The target is an EthD family reductase from Pseudomonadota.

Target sequence: MTVSLQVIYPISEGTHFDYDYYLGTHMPLVSTHMGPHIEQTLVTRGVAGGPDTPPAYYAVATMVFADKAAMGAAMQGSGPVMKDVVNFTDVRPQVLIGDVIA

Starting minibinder sequence: SKFLEALFEYLKAVLRQAYKENPDLPISELFEILNDIIQELIKKNDFSAEEMVAMGETMLDAAFEVKEEHDARRAAQ

The two are predicted to dock like this:
């Protein structure tokens, strides 16, 4: 069963998200340390929550894995990625583990 | 789970002690300290993918919570 891990960075007052660091440094770390196990990565930057509505999220990263075993292998290598979060944000990210159903 | 609750409290205690020893500790060092603990646990145990994701979340929550407590305590002084 194809599975996903989503990392969600909500916007709240007084927080920041450094997009240049995220794209230039953090995502290369993901590719190096977790990438061998990832089938697809999609990262979206929040631009709106609707008409005249600012976005509720800085970004959403979606990683797709062939199965739970591949996700587990990726997590085994995730140390360098996890410790790097502080370098681009002070947001407490939210996580969703899912089955890919479409 | 009881394990994740105990881990959370343990990680916070570790960081509170680190701040007693160095009140100016940068948040990046908090993350290094906790990440080392989490990675050792992962190496020595047979956790599921879901458990490892939850442990990573627990690490992040503990680090940010203790940082916020520390900053608030210093601002009140």
């Amino acid at each position: 069963m194809t599975v996903s891990l989503q990392v969600i960075y909500p916007i709240s007052e007084g927080t920041h998200f450094d997009y240049d660091y995220y794209l230039g440094t953090h995502m290369p770390l993901v590719s190096t340390h977790m990438g061998p196990h990832i089938e697809q990565t999609l990262v979206t930057r929040g631009v709106a929550g609707g008409p005249d509505t600012p976005p509720a999220y800085y970004a959403v990263a979606t990683m797709v894995f062939a199965d739970k075993a591949a996700m587990g292998a990726a997590m085994q290598g995730s140390g360098p990625v996890m410790k790097d979060v502080v370098n681009f944000t002070d947001v407490r990210p939210q996580v969703l583990i899912g089955d890919v159903i479409a | 789970s009881k394990f994740l609750e105990a881990l959370f409290e343990y990680l916070k205690a570790v960081l509170r002690q680190a701040y007693k020893e160095n009140p100016d500790l940068p948040i990046s060092e908090l993350f290094e300290i906790l990440n080392d603990i989490i990675q050792e646990l992962i190496k020595k145990n047979d956790f599921s993918a879901e458990e490892m994701v939850a442990m990573g979340e627990t690490m992040l929550d503990a680090a940010f919570e203790v940082k916020e407590e520390h900053d608030a305590r210093r601002a009140a002084q």

All structures and binding effects described here come from computation, not from measurement.

## Design 1: Glu65

Glutamine goes in place of the binder's Glu65, a helix 3 residue that only grazes target Arg92. Predicted binding is essentially unchanged, and the starting sequence remains the working design. Glutamine makes the same marginal contact, so the negative charge here probably contributes little.

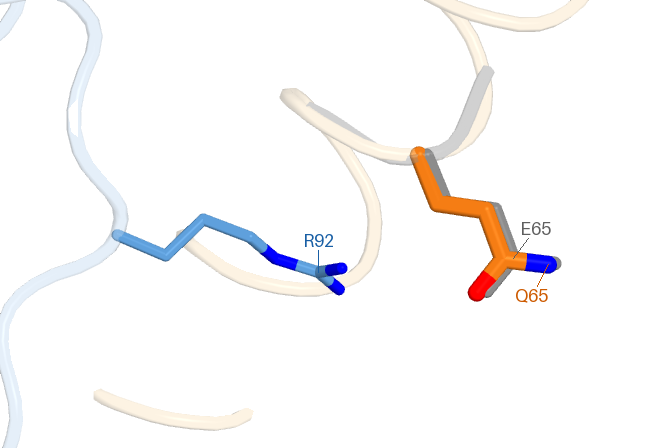
Glutamine in place of Glu65 beside target Arg92, with the old side chain gray, the new one orange and the target residue blue. The close-ups each come from a single predicted structure, whose polar contacts are dashed; some don't hold up in repeat predictions, and the text doesn't count them.

## Design 2: Ala49

This design has leucine in place of Ala49, which rests against target Met71 from helix 3. The modelled interface deteriorates sharply, and alanine stays. The binder has no reliable placement, so its new contacts are uncertain, but leucine may need more room than this spot offers.

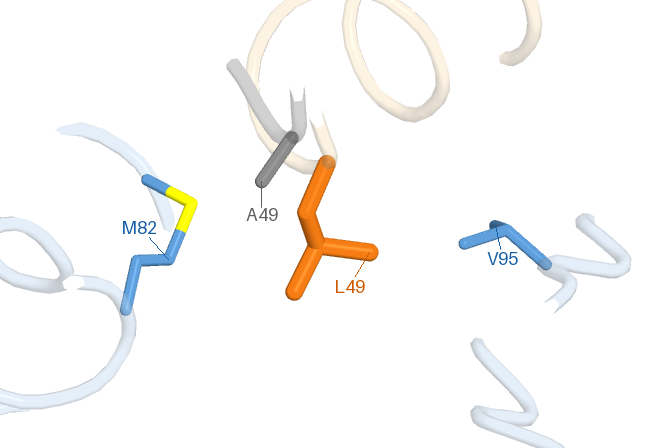
Leucine in place of Ala49, with the old binder overlaid on the new pose and target Met82 and Val95 drawn.

## Design 3: Val53

Arginine is tried in place of Val53, a helix 3 residue nestled among target Leu5, Met75, Val95 and Ile97. The design is far inferior by the score and is dropped. No dependable pose emerges, plausibly because a long, charged side chain cannot settle into this nonpolar pocket.

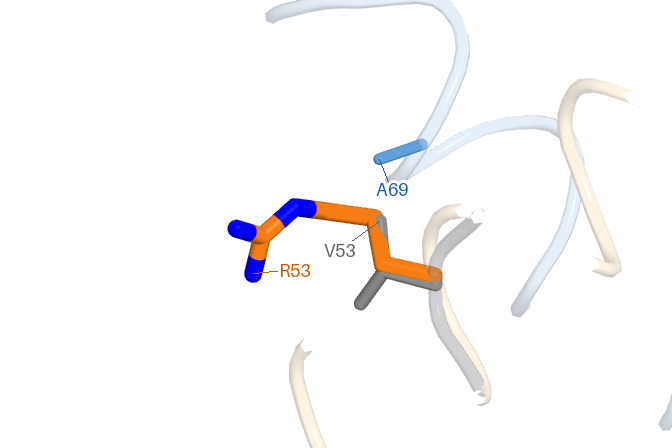
Arginine in place of Val53, with the old binder overlaid on the new pose and target Ala69 drawn.

## Design 4: Ala49

Glutamate in place of Ala49 puts a charge where the binder's methyl group meets target Met71. Predicted binding is greatly reduced, and the mutation is rejected. The binding mode again becomes uncertain. Since nonpolar leucine and charged glutamate fare alike, size is the likely shared problem.

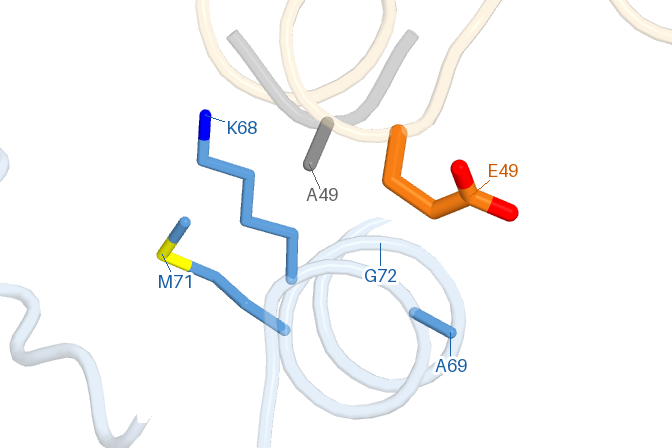
Glutamate in place of Ala49, with target Lys68, Ala69, Met71 and Gly72.

## Design 5: Asn35

On helix 2, aspartate goes in place of Asn35, which lies against target Gly79 and Lys83. The modelled interface holds about level, and the working design keeps asparagine. Aspartate retains the Lys83 contact but loses Gly79, while binder Phe64 picks up target Val86. These shifts may roughly cancel.

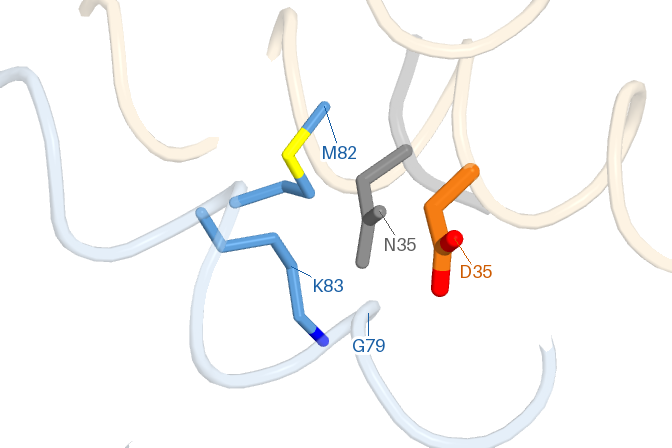
Aspartate in place of Asn35, near target Gly79, Met82 and Lys83.

## Design 6: Phe64

Tyrosine in place of Phe64 adds a hydroxyl to a helix 3 ring that leans on target loop residues Asp90 and Arg92. Predicted binding is much reduced, so phenylalanine stays. There is no trustworthy pose to explain the loss. Accommodating the hydroxyl may require an adjustment that this particular interface cannot absorb.

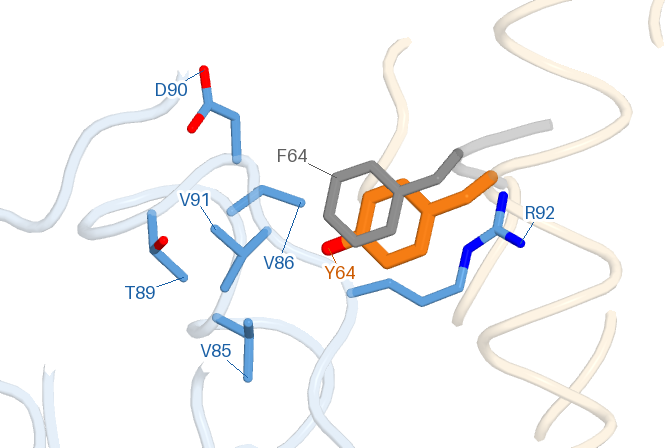
Tyrosine in place of Phe64, with target Val85, Val86 and the loop from Thr89 to Arg92.

## Design 7: Lys43

The mutation is glutamate in place of Lys43, a helix 2 residue with no consistent target contact. By the score, the design is comparable to the working design, which stands. Glutamate finds no lasting partner either, which probably explains why reversing the charge matters so little.

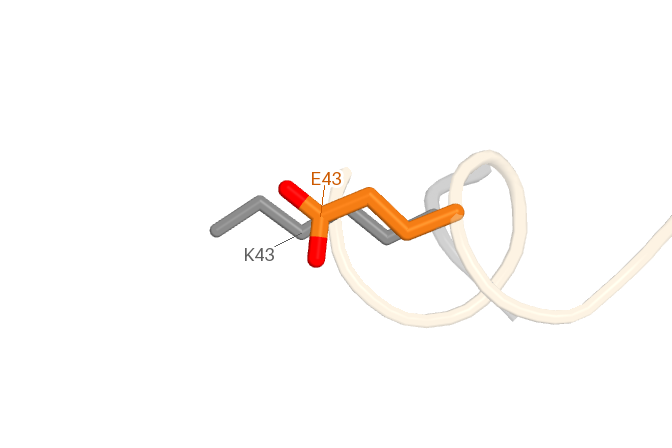
Glutamate in place of Lys43, with no target residue near enough to draw.

## Design 8: Asp71

Late in helix 3, glutamate goes in place of the binder's Asp71, which does not steadily engage the target. Predicted binding is about the same, and aspartate is retained. The extra methylene apparently brings no target residue within useful reach.

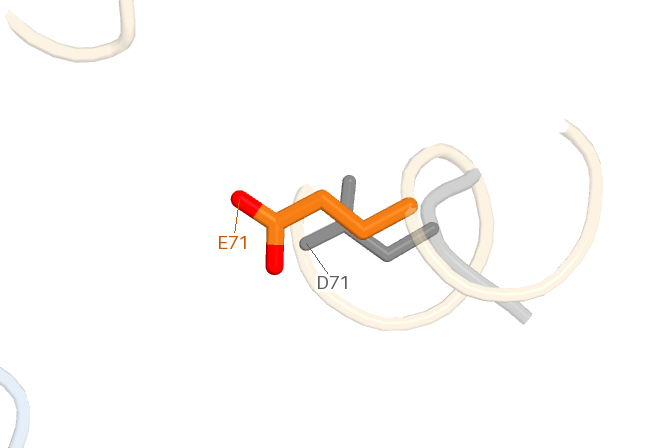
Glutamate in place of Asp71, with no target residue in drawing range.

## Design 9: Glu32

Glycine is placed on helix 2 in place of Glu32, which lies along target Lys83 and forms a salt bridge with it. The modelled interface deteriorates severely, and the mutation is discarded. The binder's position is no longer well defined. Glycine removes the charge pair and also tends to destabilize helices, so either effect could be responsible.

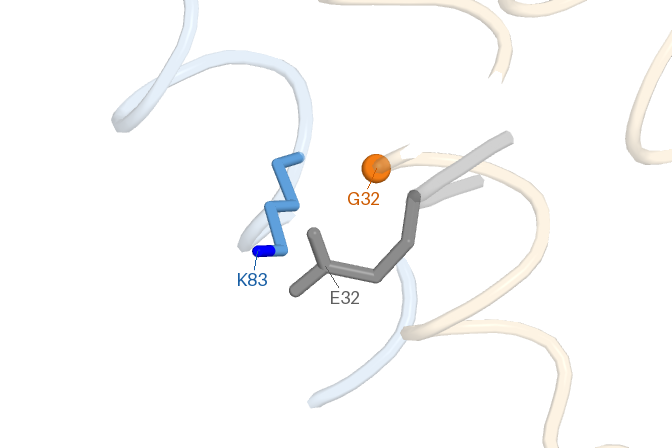
Glycine in place of Glu32, with target Lys83.

## Design 10: Glu57

This design carries leucine in place of Glu57, which presses on target Val95 from helix 3. Predicted binding is greatly improved, and this becomes the working design. Leucine touches the same valine, so the gain probably comes from better-matched chemistry. It covers a nonpolar spot on the target strand without the cost of stripping water from a carboxylate.

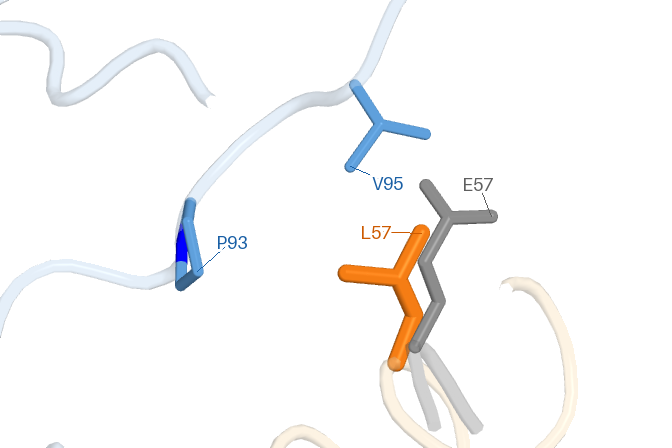
Leucine in place of Glu57, beside target Pro93 and Val95.

## Design 11: Lys43

Glutamate in place of Lys43 is now tested alongside Leu57, with the lysine still lacking a stable target contact. The mutation leaves predicted binding effectively unchanged and is not kept. Binder Ile42 gains a contact with target Gln76, but the glutamate remains unengaged, suggesting that position 43 is peripheral.

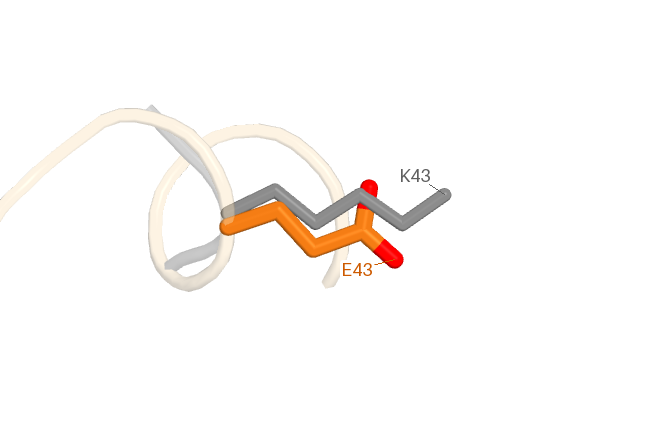
Glutamate in place of Lys43, with no target residue close enough to show.

## Design 12: Ile27

Leucine goes in place of Ile27, a helix 2 residue touching target Val86. The two designs are about equal by the score, so isoleucine stays. Leucine preserves that contact, and binder Leu57 additionally reaches target Pro93. Either aliphatic shape seems adequate at position 27.

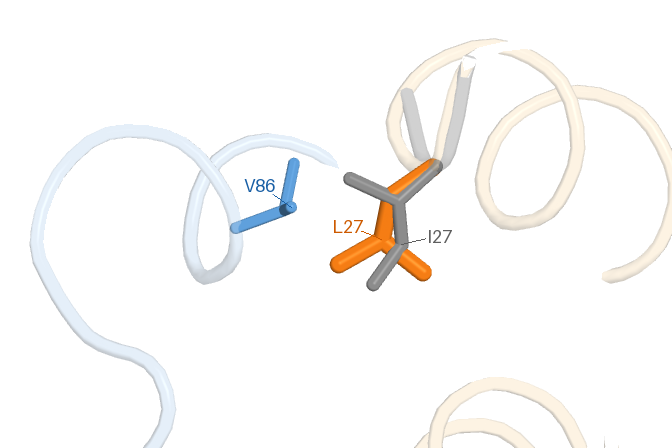
Leucine in place of Ile27, next to target Val86.

## Design 13: Phe64

Tyrosine in place of Phe64 is tried with Leu57 present, where the phenylalanine still contacts target Asp90 and Arg92. Predicted binding is roughly unchanged, and phenylalanine is retained. Tyrosine sits against Asp90 and hydrogen bonds to the backbone of target Thr89, but no longer leans on Arg92, perhaps an even trade. The same mutation is very costly in design 6, so Leu57 may anchor the binder well enough to tolerate it.

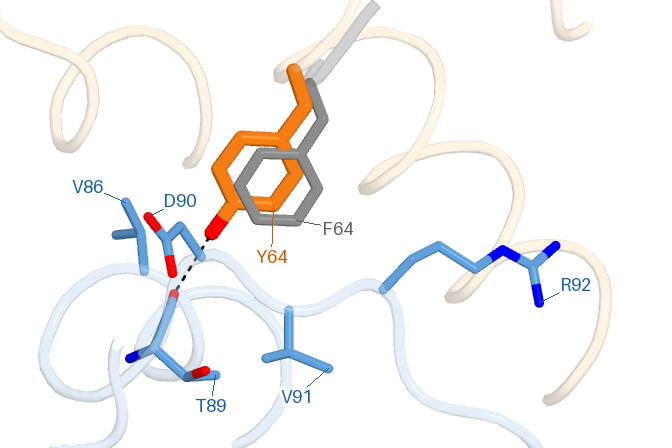
Tyrosine in place of Phe64, with target Val86, Thr89, Asp90, Val91 and Arg92.

## Design 14: Glu65

Threonine goes in place of Glu65, which still only brushes target Arg92. The modelled interface improves, and Thr65 joins Leu57 in the working design. Threonine forms a hydrogen bond with Arg92. Because glutamine makes no real difference in design 1, the gain more likely reflects this short, well-placed polar group than the removal of charge, although the two backgrounds differ.

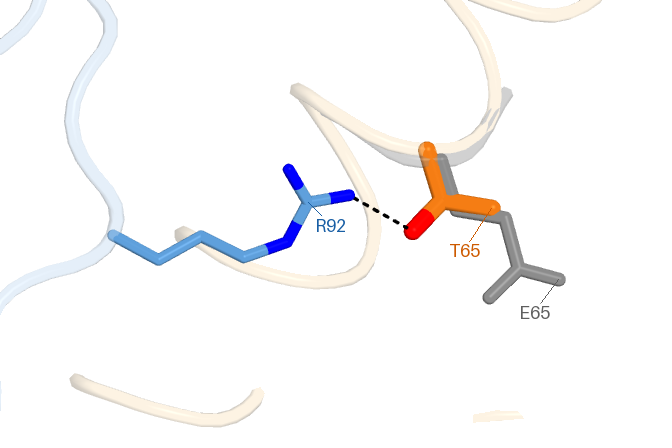
Threonine in place of Glu65, beside target Arg92.

## Design 15: Val53

Phenylalanine in place of Val53 brings an aromatic ring to the site where valine meets target Leu5, Met75, Val95 and Ile97. Predicted binding is sharply reduced, and valine stays. The ring keeps the other pocket contacts but loses Ile97. Elsewhere, binder Asn35 loses its hydrogen bond to the backbone of target Gly79, binder Gln39 parts from that glycine, and binder Glu50 stops packing against target Lys68. As with arginine, the side chain is probably too large, and here it seems to prop the surfaces apart.

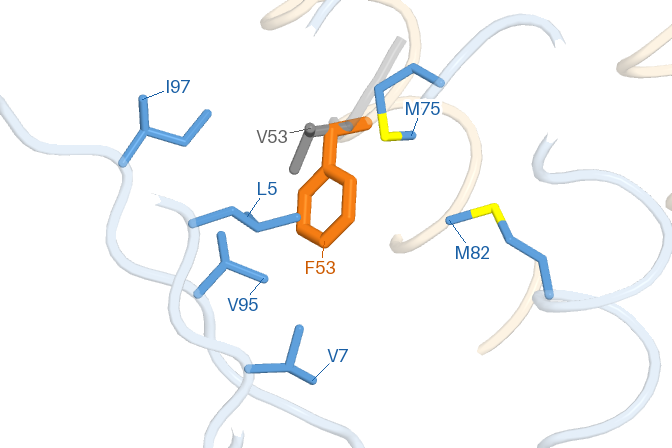
Phenylalanine in place of Val53, among target Leu5, Val7, Met75, Met82, Val95 and Ile97.

## Design 16: Phe31

On helix 2, alanine goes in place of Phe31, whose ring lies against target Lys83 and Val86. The design is superior by the score, and Ala31 is carried into the working design. Alanine still reaches both residues. Binder Phe64 gains target Val86, while packing is lost between binder Glu50 and target Lys68 and between binder Leu60 and target Met82. Removing the ring may let the binder settle better around Val86, though these mixed changes do not fully explain the gain.

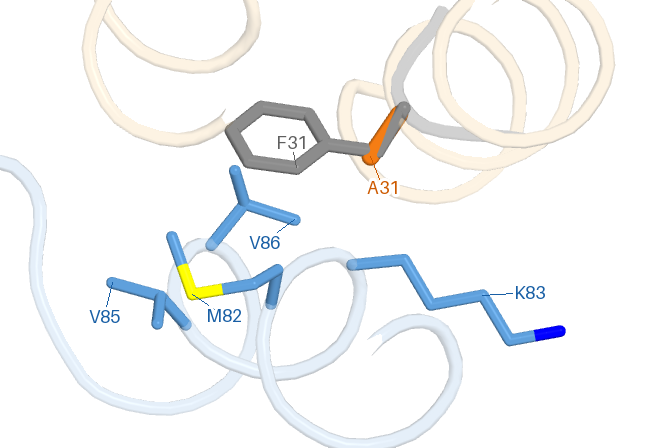
Alanine in place of Phe31, with target Met82, Lys83, Val85 and Val86.

## Design 17: Ile42

Phenylalanine is tried in place of Ile42, a helix 2 residue in glancing contact with target Gln76. Predicted binding is about unchanged, and the mutation is not adopted. The ring reaches target Met82, and binder Glu50 regains its packing against target Lys68. The contacts do not show why these additions bring no benefit.

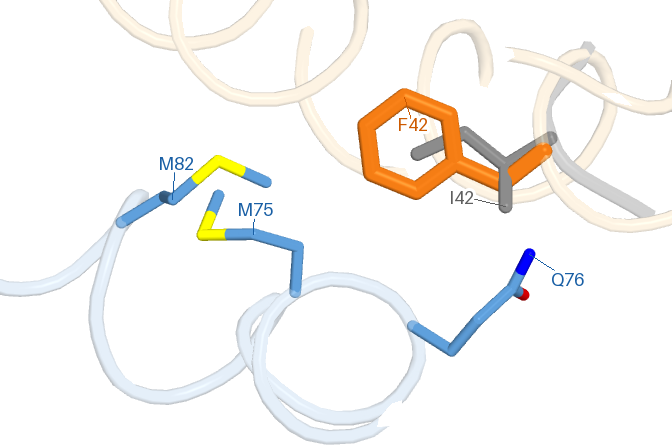
Phenylalanine in place of Ile42, with target Met75, Gln76 and Met82.

## What the predictions favor

The best design overall is design 16, which combines Ala31, Leu57 and Thr65. It is far superior to the start by the score, and its interface is confidently modelled.

Final sequence: SKFLEALFEYLKAVLRQAYKENPDLPISELAEILNDIIQELIKKNDFSAEEMVAMGLTMLDAAFTVKEEHDARRAAQ

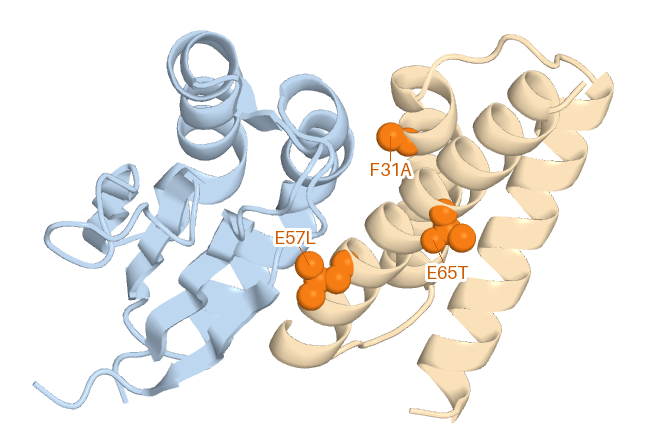
The whole final complex, with the target pale blue, the binder pale orange and the side chains that differ from the start (Ala31, Leu57 and Thr65) as orange spheres.

The predictions favor a closely fitted nonpolar face on binder helix 3. It needs a small residue at 49 against target Met71, a compact hydrophobic one at 53 among target Leu5, Met75, Val95 and Ile97, and leucine rather than glutamate at 57 over target Pro93 and Val95. Binder Met52, Met59 and Leu60 extend this face but are untested.

Farther along, an aromatic ring at 64 covers target Val86 and the Asp90 to Arg92 loop, and threonine is favored at 65 as a hydrogen-bond partner for Arg92. Binder Asp61 and Glu68 form salt bridges with that arginine, as binder Glu50 does with target Lys68, though no mutation tests their value.

On helix 2, the predictions favor an aliphatic residue at 27 and alanine over phenylalanine at 31, both against target Val86, with Glu32 kept opposite target Lys83. The mutations tried at binder positions 35, 42, 43 and 71 make little difference.

The changes to avoid are extra bulk or charge at 49 and 53, glycine at 32, and tyrosine at 64 without Leu57. In these models, matching a side chain's size and polarity to its patch of the target counts for more than adding contacts.